The target was YdaF, a ribosomal N-acetyltransferase from Vibrio. Its binding site ran across several β-strands and out onto neighbouring loops and helices, and the binder was an 84-residue minibinder.

Target sequence: MLTLDTPRLQLRQIDHGDFELFRKLHQDPEIIRLCFDAPPRDDIKKRFEERLPLWQPGSEHWLCMTVLSKSHQTKVGVTGFKVTNRVAEVGYLMLTEYQGMGIATESLQCILDWGISQLELSSFNAVVTRGNQASERVLEKCGFHLKAIEKNAYVIGGKTHDDMIYQRKVR

Starting binder: MFFRPPKDDDGYPYPDFTEDEINAVIADPDFTDEMIEDDFIFPDGEPLTEDERYWHAERVAQKILRERWRRRMKRLRRLLGGGR

Structure prediction before any mutation:
């Protein structure tokens, strides 16, 4: 199993023991307010199960890494990417208690460095809802720049939102 | 955030569209670069690589497939509900 380390964190692929973390990340309004409406439990379970198969180069599912705090010895969130035609779309969710501590930045940088060095990935995209300044700052700290704005991209709380498309190119 | 469930404007879930369905939309002669330009603003104006263009084209194609599905479901609901 792939494990990655940072000064404060360990990352490993999500496994069967992580369902309660995954469910909480997708149901907590403080986490998802600018991301999506809370899906039904059965949808959360389906998406969780889709991420469980061993990920390897060429996999069509998300590489989803459980993020663990070394000092607190607890699970704090998820980070990862999905590769389509050599473009990796990144994503992450952090428990509310662990936001604002640089954990999203540290864990995202870790998976990017791994994707660059081990998979030779050279183009990364991230999609954030327009107005999600916290996520935009994480992406900027990880070397992403605004590449595109997708008009009327997604509905949250019955309201249509634009998406900000951030990109990081290695070369 | 980045792990989004697909759903329509009325809250009904979209199906997961297959890569073949998506690629069929992109390969249709009626699918044009103007359709990408209609949905996206590119502030830096840099040309897209082929892989980047595909990433954006896929998002447009999924929107097209979602609209087709939405129309089919609206028609089905009208038939079942005694339609107006």
């Amino acid at each position: 199993m792939l494990t990655l380390d940072t000064p404060r964190l360990q990352l490993r692929q999500i496994d069967h023991g992580d369902f309660e973390l995954f469910r909480k990340l997708h149901q907590d309004p403080e986490i998802i307010r600018l991301c999506f409406d809370a899906p039904p439990r059965d949808d959360i379970k389906k998406r969780f199960e889709e991420r469980l198969p061993l990920w390897q180069p060429g996999s069509e599912h998300w590489l989803c890494m459980t993020v663990l705090s070394k000092s607190h010895q607890t699970k704090v969130g998820v980070t990862g990417f999905k590769v389509t035609n050599r473009v990796a779309e990144v994503g992450y969710l952090m428990l509310t208690e662990y936001q604002g501590m640089g954990i999203a930045t540290e864990s995202l940088q870790c998976i990017l460095d791994w994707g660059i060095s081990q998979l030779e990935l050279s183009s990364f995209n991230a999609v954030v809802t327009r107005g999600n300044q916290a996520s935009e700052r994480v992406l900027e700290k990880c070397g992403f720049h605004l590449k595109a704005i997708e008009k009327n991209a997604y509905v949250i709380g019955g309201k249509t939102h634009d998406d900000m498309i951030y990109q990081r190119k290695v070369r | 955030m980045f792990f989004r469930p697909p759903k329509d404007d009325d809250g009904y879930p979209y199906p997961d569209f297959t890569e073949d369905e998506i690629n069929a939309v992109i390969a249709d002669p009626d699918f044009t670069d103007e359709m990408i330009e209609d949905d996206f603003i590119f502030p830096d104006g840099e040309p897209l690589t082929e892989d980047e263009r595909y990433w954006h084209a896929e998002r447009v194609a999924q929107k097209i497939l979602r609209e087709r599905w939405r129309r089919r479901m609206k028609r089905l609901r009208r038939l079942l509900g005694g339609g107006r």

All structures, and every gain, loss or tie in binding, were computed rather than measured. Each mutant was built on the best design so far, its parent, and compared with it.

Against the target, the R59W mutant was predicted to perform far worse than the parent. Arg59, on the binder's third helix, had formed salt bridges with the target's Glu150 and Asp163. Tryptophan offers these carboxylates bulk but no countercharge, which probably explained the loss, although the mutant could not be placed reliably enough to read its contacts.

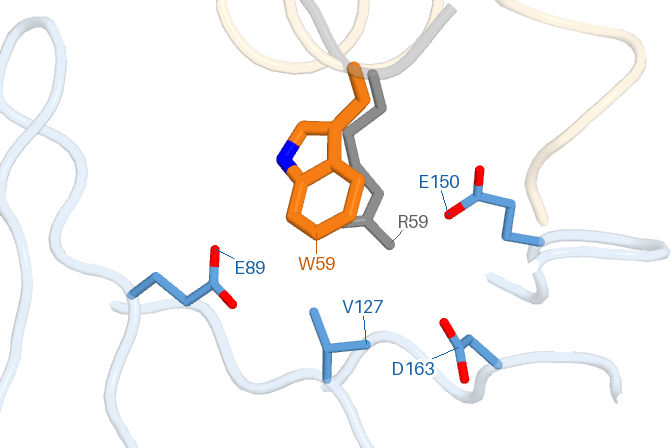
R59W laid onto the parent's pose, with the old side chain gray, the new one orange, and target residues Glu89, Val127, Glu150 and Asp163 blue. These views use one predicted model apiece and draw its polar contacts as dashes; the text follows the consensus of the predictions, so the two can differ.

The M1W mutant kept about the same predicted affinity. The binder's N-terminal methionine had rested against target Leu93. Tryptophan reached target Cys35, Tyr92, Val128 and Ser135 as well, and hydrogen-bonded to the backbone of Val127. The contacts did not explain why this larger footprint earned nothing, and Met1 stayed.

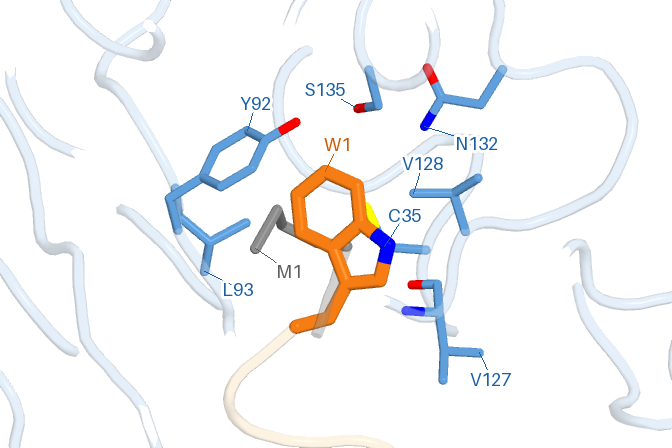
M1W among target residues Cys35, Tyr92, Leu93, Val127, Val128 and Ser135.

With W55I, computed affinity for the target went down. Trp55, on the binder's third helix, had lain across a strand surface formed by the target's Val87, Asn125, Val127 and Ile165. No dependable binding mode emerged for the mutant. Isoleucine is hydrophobic too, but presumably too short to span a patch that the flat indole had covered.

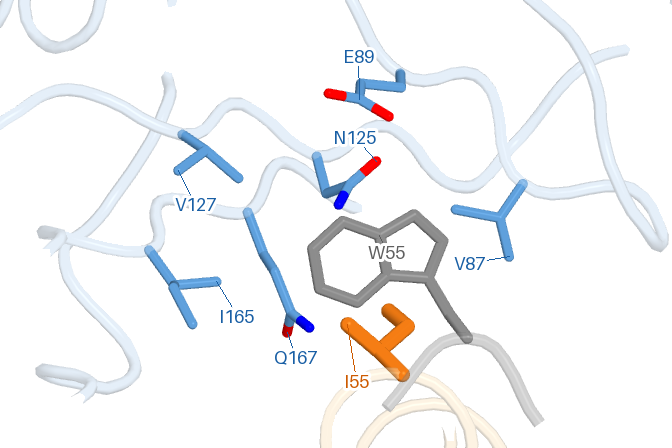
W55I beside target residues Val87, Asn125, Val127 and Ile165.

The F2S mutant was expected to bind about as well as the parent. In the binder's N-terminal loop, Phe2 had leaned on target Tyr92 and Val127. Serine instead met target Trp62 and hydrogen-bonded to Glu89, so a polar interaction may have compensated for the lost ring. The substitution was not carried forward.

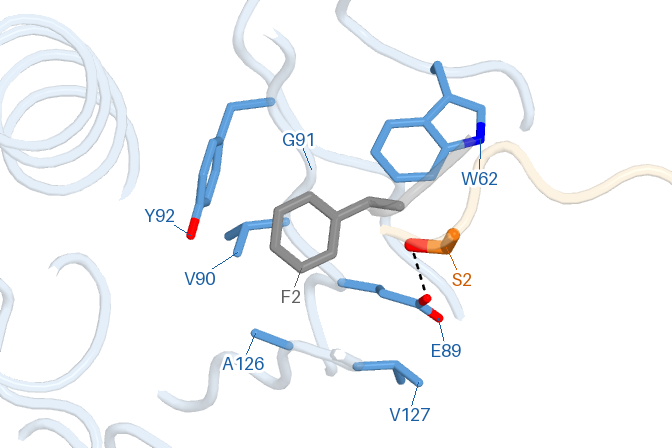
F2S with target residues Trp62, Glu89, Tyr92 and Val127.

The mutant combining F40V and R59I fared far worse than the parent in the prediction. Binder Phe40, in the loop after the second helix, had lain against target Glu150, also a partner of binder Arg59. Both substitutions put short, nonpolar side chains at positions that had faced this acidic patch. The resulting complex was uncertain, and the damage could not be divided between them.

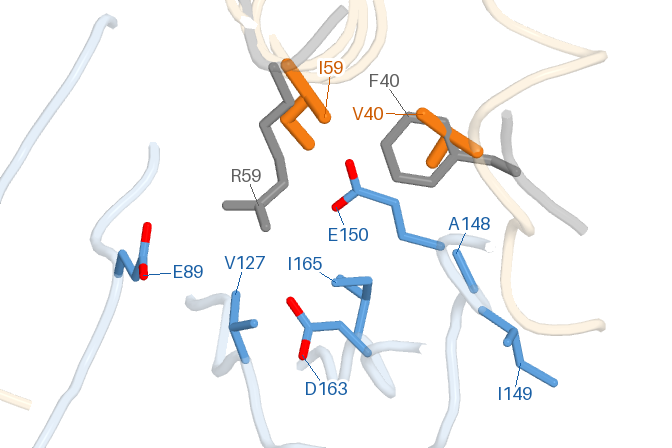
F40V and R59I laid onto the parent's pose, near target residues Val127, Glu150, Asp163 and Ile165.

The double mutant D9W and R59Y lost a great deal of predicted affinity. Binder Asp9, a loop residue, had made no lasting contact with the target, whereas tyrosine at position 59 could not reproduce arginine's salt bridges. No convincing arrangement was found for the complex. The missing positive charge was the likelier cause, as it was common to every replacement of Arg59, but D9W may have contributed.

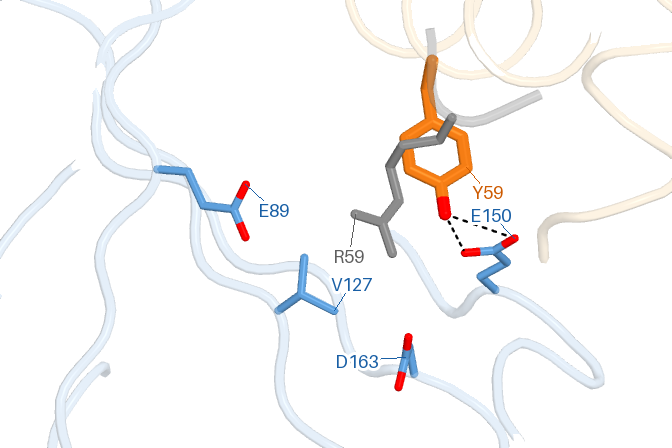
R59Y with target residues Glu89, Val127, Glu150 and Asp163.

Under F42K and D44N together, modelled affinity fell steeply. In the loop between the binder's second and third helices, Phe42 had covered target Ala148 and Asp44 had paired with target Lys147. The substitutions removed a ring and a negative charge, and introduced a lysine that Lys147 might repel. With the mutant's position unresolved, neither could be singled out.

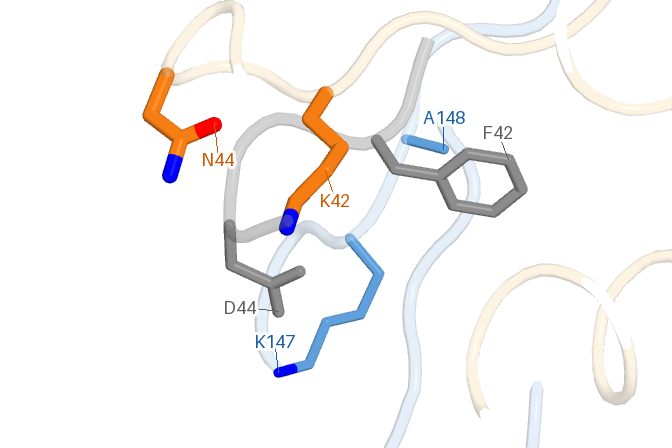
F42K and D44N next to target residues Lys147 and Ala148.

The W55S mutant was expected to bind far less tightly than the parent. It had no trustworthy placement, but a small hydroxyl side chain could hardly cover target Val87, Val127 and Ile165 as tryptophan had. Since serine cost more than isoleucine, both size and hydrophobicity seemed to matter at binder position 55.

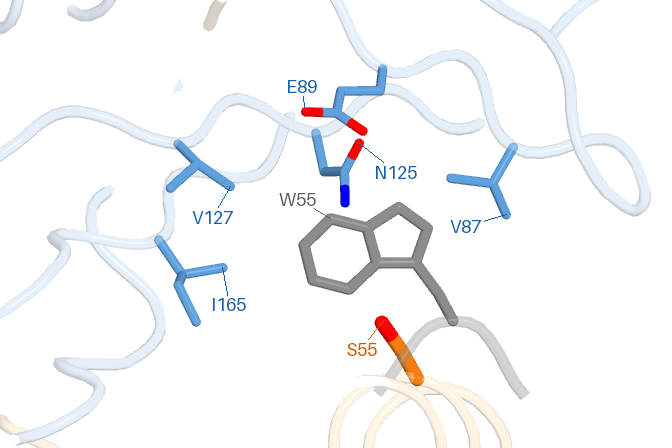
W55S beside target residues Val87, Asn125, Val127 and Ile165.

Against the target, the P5F mutant was predicted to perform far better than the parent. Pro5, in the binder's N-terminal loop, had contributed a backbone hydrogen bond to target Tyr154. Phenylalanine preserved that bond and laid its ring against Asp43 and Arg47 on a target helix, probably burying surface that proline could not reach. Farther off, binder Asp51 picked up a hydrogen bond to target Ser122. This mutant became the parent.

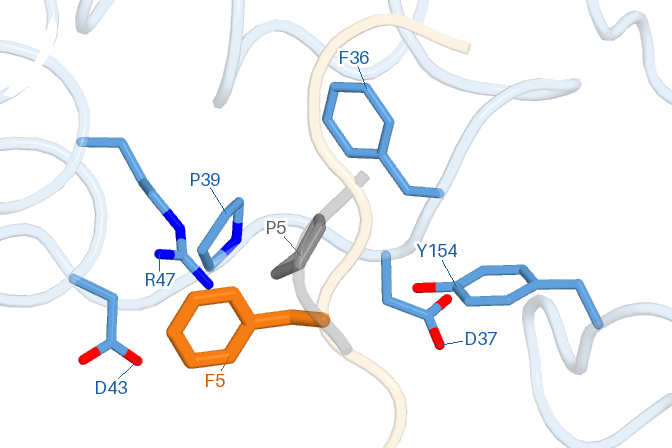
P5F among target residues Phe36, Pro39, Asp43, Arg47 and Tyr154.

The E58R mutant gained predicted affinity. Glu58, on the binder's third helix, had only grazed target Thr84, and the longer arginine settled against it. Elsewhere, binder Phe2 reached target Gly80, and binder Glu19 no longer sat close to the like charge of target Glu60. Closer packing and reduced repulsion may both have helped. E58R joined P5F in the parent.

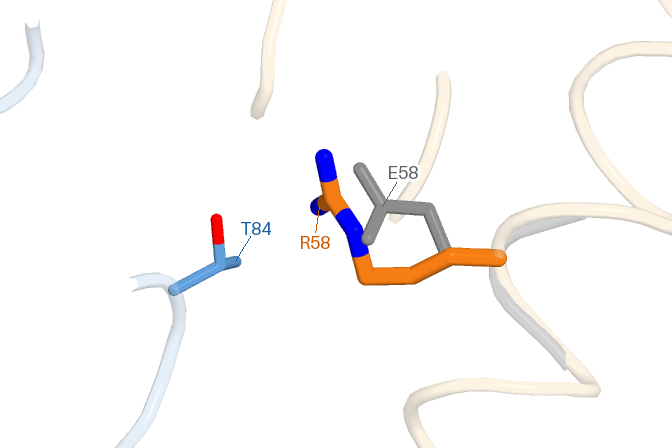
E58R beside target residue Thr84.

With F40Y, computed affinity went down. Tyrosine kept the contact that binder Phe40 had made with target Glu150, added a hydrogen bond to it and touched target Ile165, so the contacts gave no obvious reason for the loss. Perhaps the new bond did not repay the cost of stripping water from the hydroxyl and carboxylate.

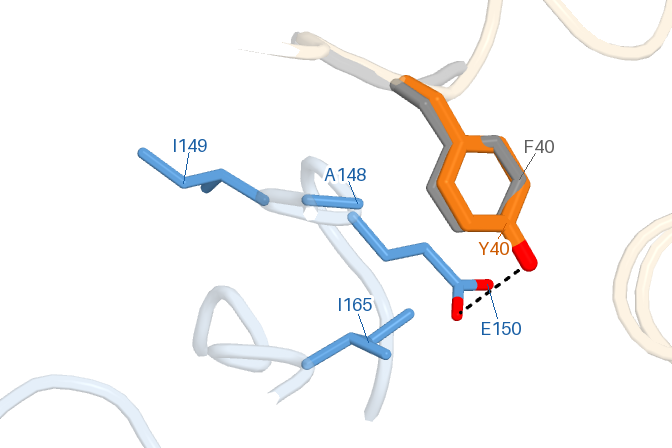
F40Y with target residues Ala148, Ile149, Glu150 and Ile165.

The F40K mutant was expected to bind much more weakly than the parent. Lysine stayed against target Glu150 and even formed a salt bridge with it, but the backbone hydrogen bond from binder Asp38 to target Lys151 disappeared. Taken with the tyrosine result, this suggested that a nonpolar ring supported the loop better than a polar partner for Glu150 did. Phe40 was retained.

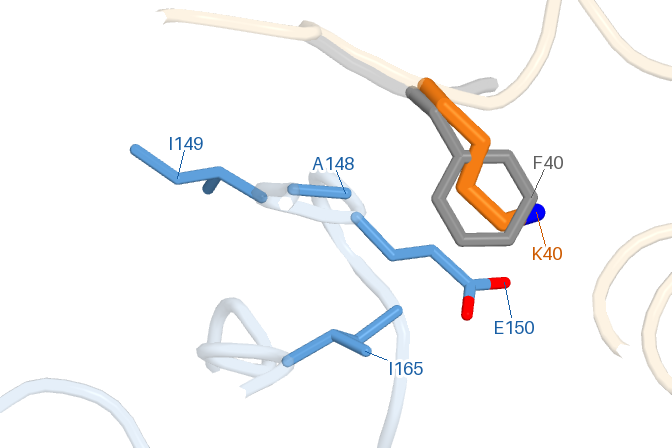
F40K with target residues Ala148, Ile149, Glu150 and Ile165.

The mutant carrying F42P and R58H performed worse than the parent in the modelling. Proline gave up the contact with target Ala148, and histidine the one with target Thr84. The binder's backbone pairing also shifted: Asp38 and Asp39 lost their hydrogen bonds to target Lys151, and Asp39 bonded to target Ile149 instead. Proline's restricted backbone may have reshaped the loop, though neither substitution was tested alone.

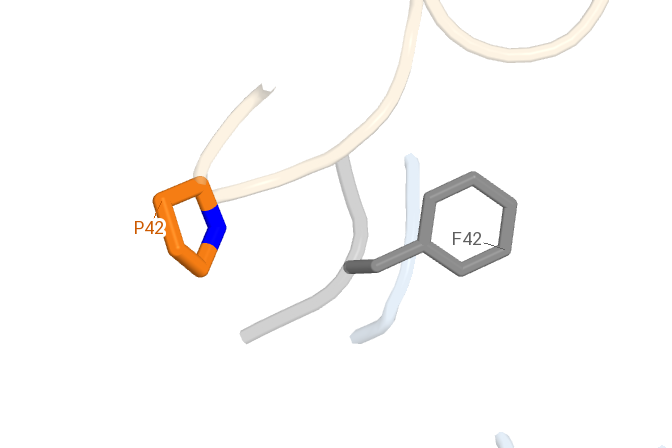
F42P with the parent laid onto the mutant's pose, and no target residue near enough to be drawn.

The D39Q mutant roughly kept its predicted affinity. Asp39, at the end of the binder's second helix, had held target Lys151 backbone to backbone. Glutamine did the same, while its side chain met target Glu150 and hydrogen-bonded to the Lys151 backbone. The shared main-chain interaction was probably what counted, and the parent was left unchanged.

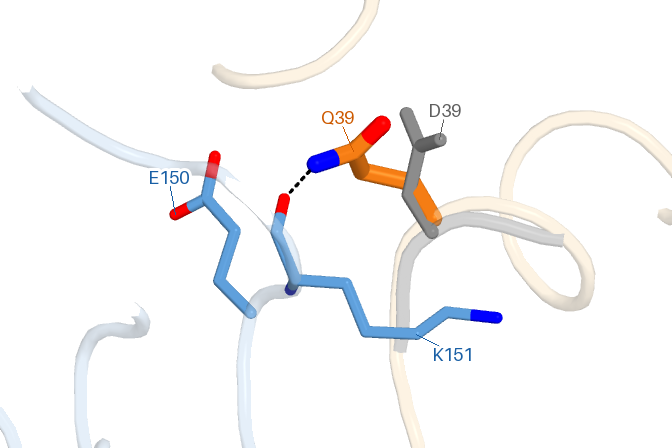
D39Q next to target residues Glu150 and Lys151.

Under F3D and E19N together, modelled affinity went up. In the parent, binder Phe3 had lain against target His26 and Arg47. Aspartate formed salt bridges with target Arg47 and Arg51 and a hydrogen bond with Trp62, at the price of approaching the like charge of Glu50. On the binder's first helix, Glu19 had by then no persistent partner, and asparagine merely brushed target Glu60. Binder Phe5 also gained contact with target His26 and Phe36. The new charge pairing was a plausible explanation, but neither substitution was isolated, and both were kept.

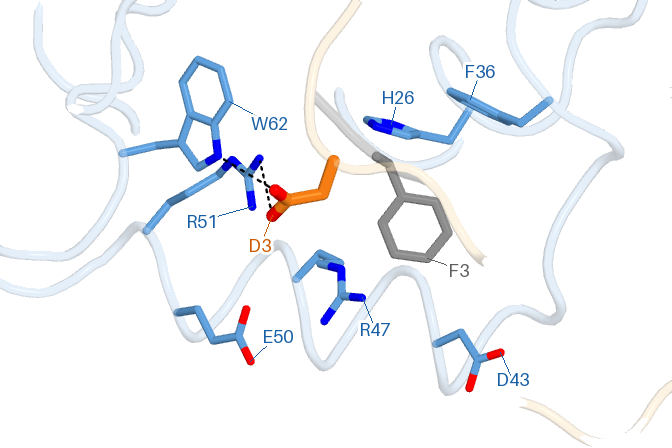
F3D among target residues His26, Arg47, Glu50, Arg51 and Trp62.

The best design of the series carried F3D, P5F, E19N and E58R. It was predicted to bind far better than the starting binder, with a confidently modelled interface.

Final binder: MFDRFPKDDDGYPYPDFTNDEINAVIADPDFTDEMIEDDFIFPDGEPLTEDERYWHARRVAQKILRERWRRRMKRLRRLLGGGR

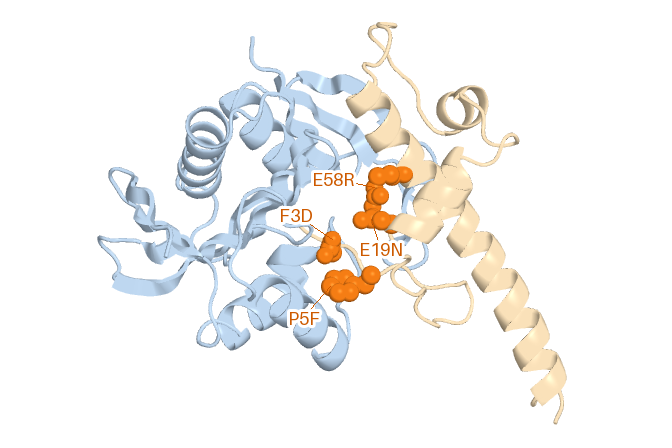
The whole final complex, with the target pale blue, the binder pale orange, and the side chains that differ from the start as orange spheres.

On the binder's third helix, the predictions favored a broad aromatic, Trp55, over the target's Val87, Val127 and Ile165, and a positive charge, Arg59, facing its Glu150 and Asp163. Arginine was also preferred to glutamate at binder position 58, against target Thr84. In the N-terminal loop they favored Phe5 against the target helix bearing Asp43 and Arg47 and, on the evidence of a double mutant, an acidic residue at position 3 facing target Arg47 and Arg51. The binder's middle loop did best with Phe40, with its backbone pairing to target Ile149 and Lys151 intact, and with Phe42 and Asp44 in place, although those were changed only in double mutants.

Binder positions 1, 2 and 39 tolerated the substitutions tried. The predictions argued against shrinking Trp55, neutralizing Arg59 or making position 40 more polar, even when that added a hydrogen bond or a salt bridge.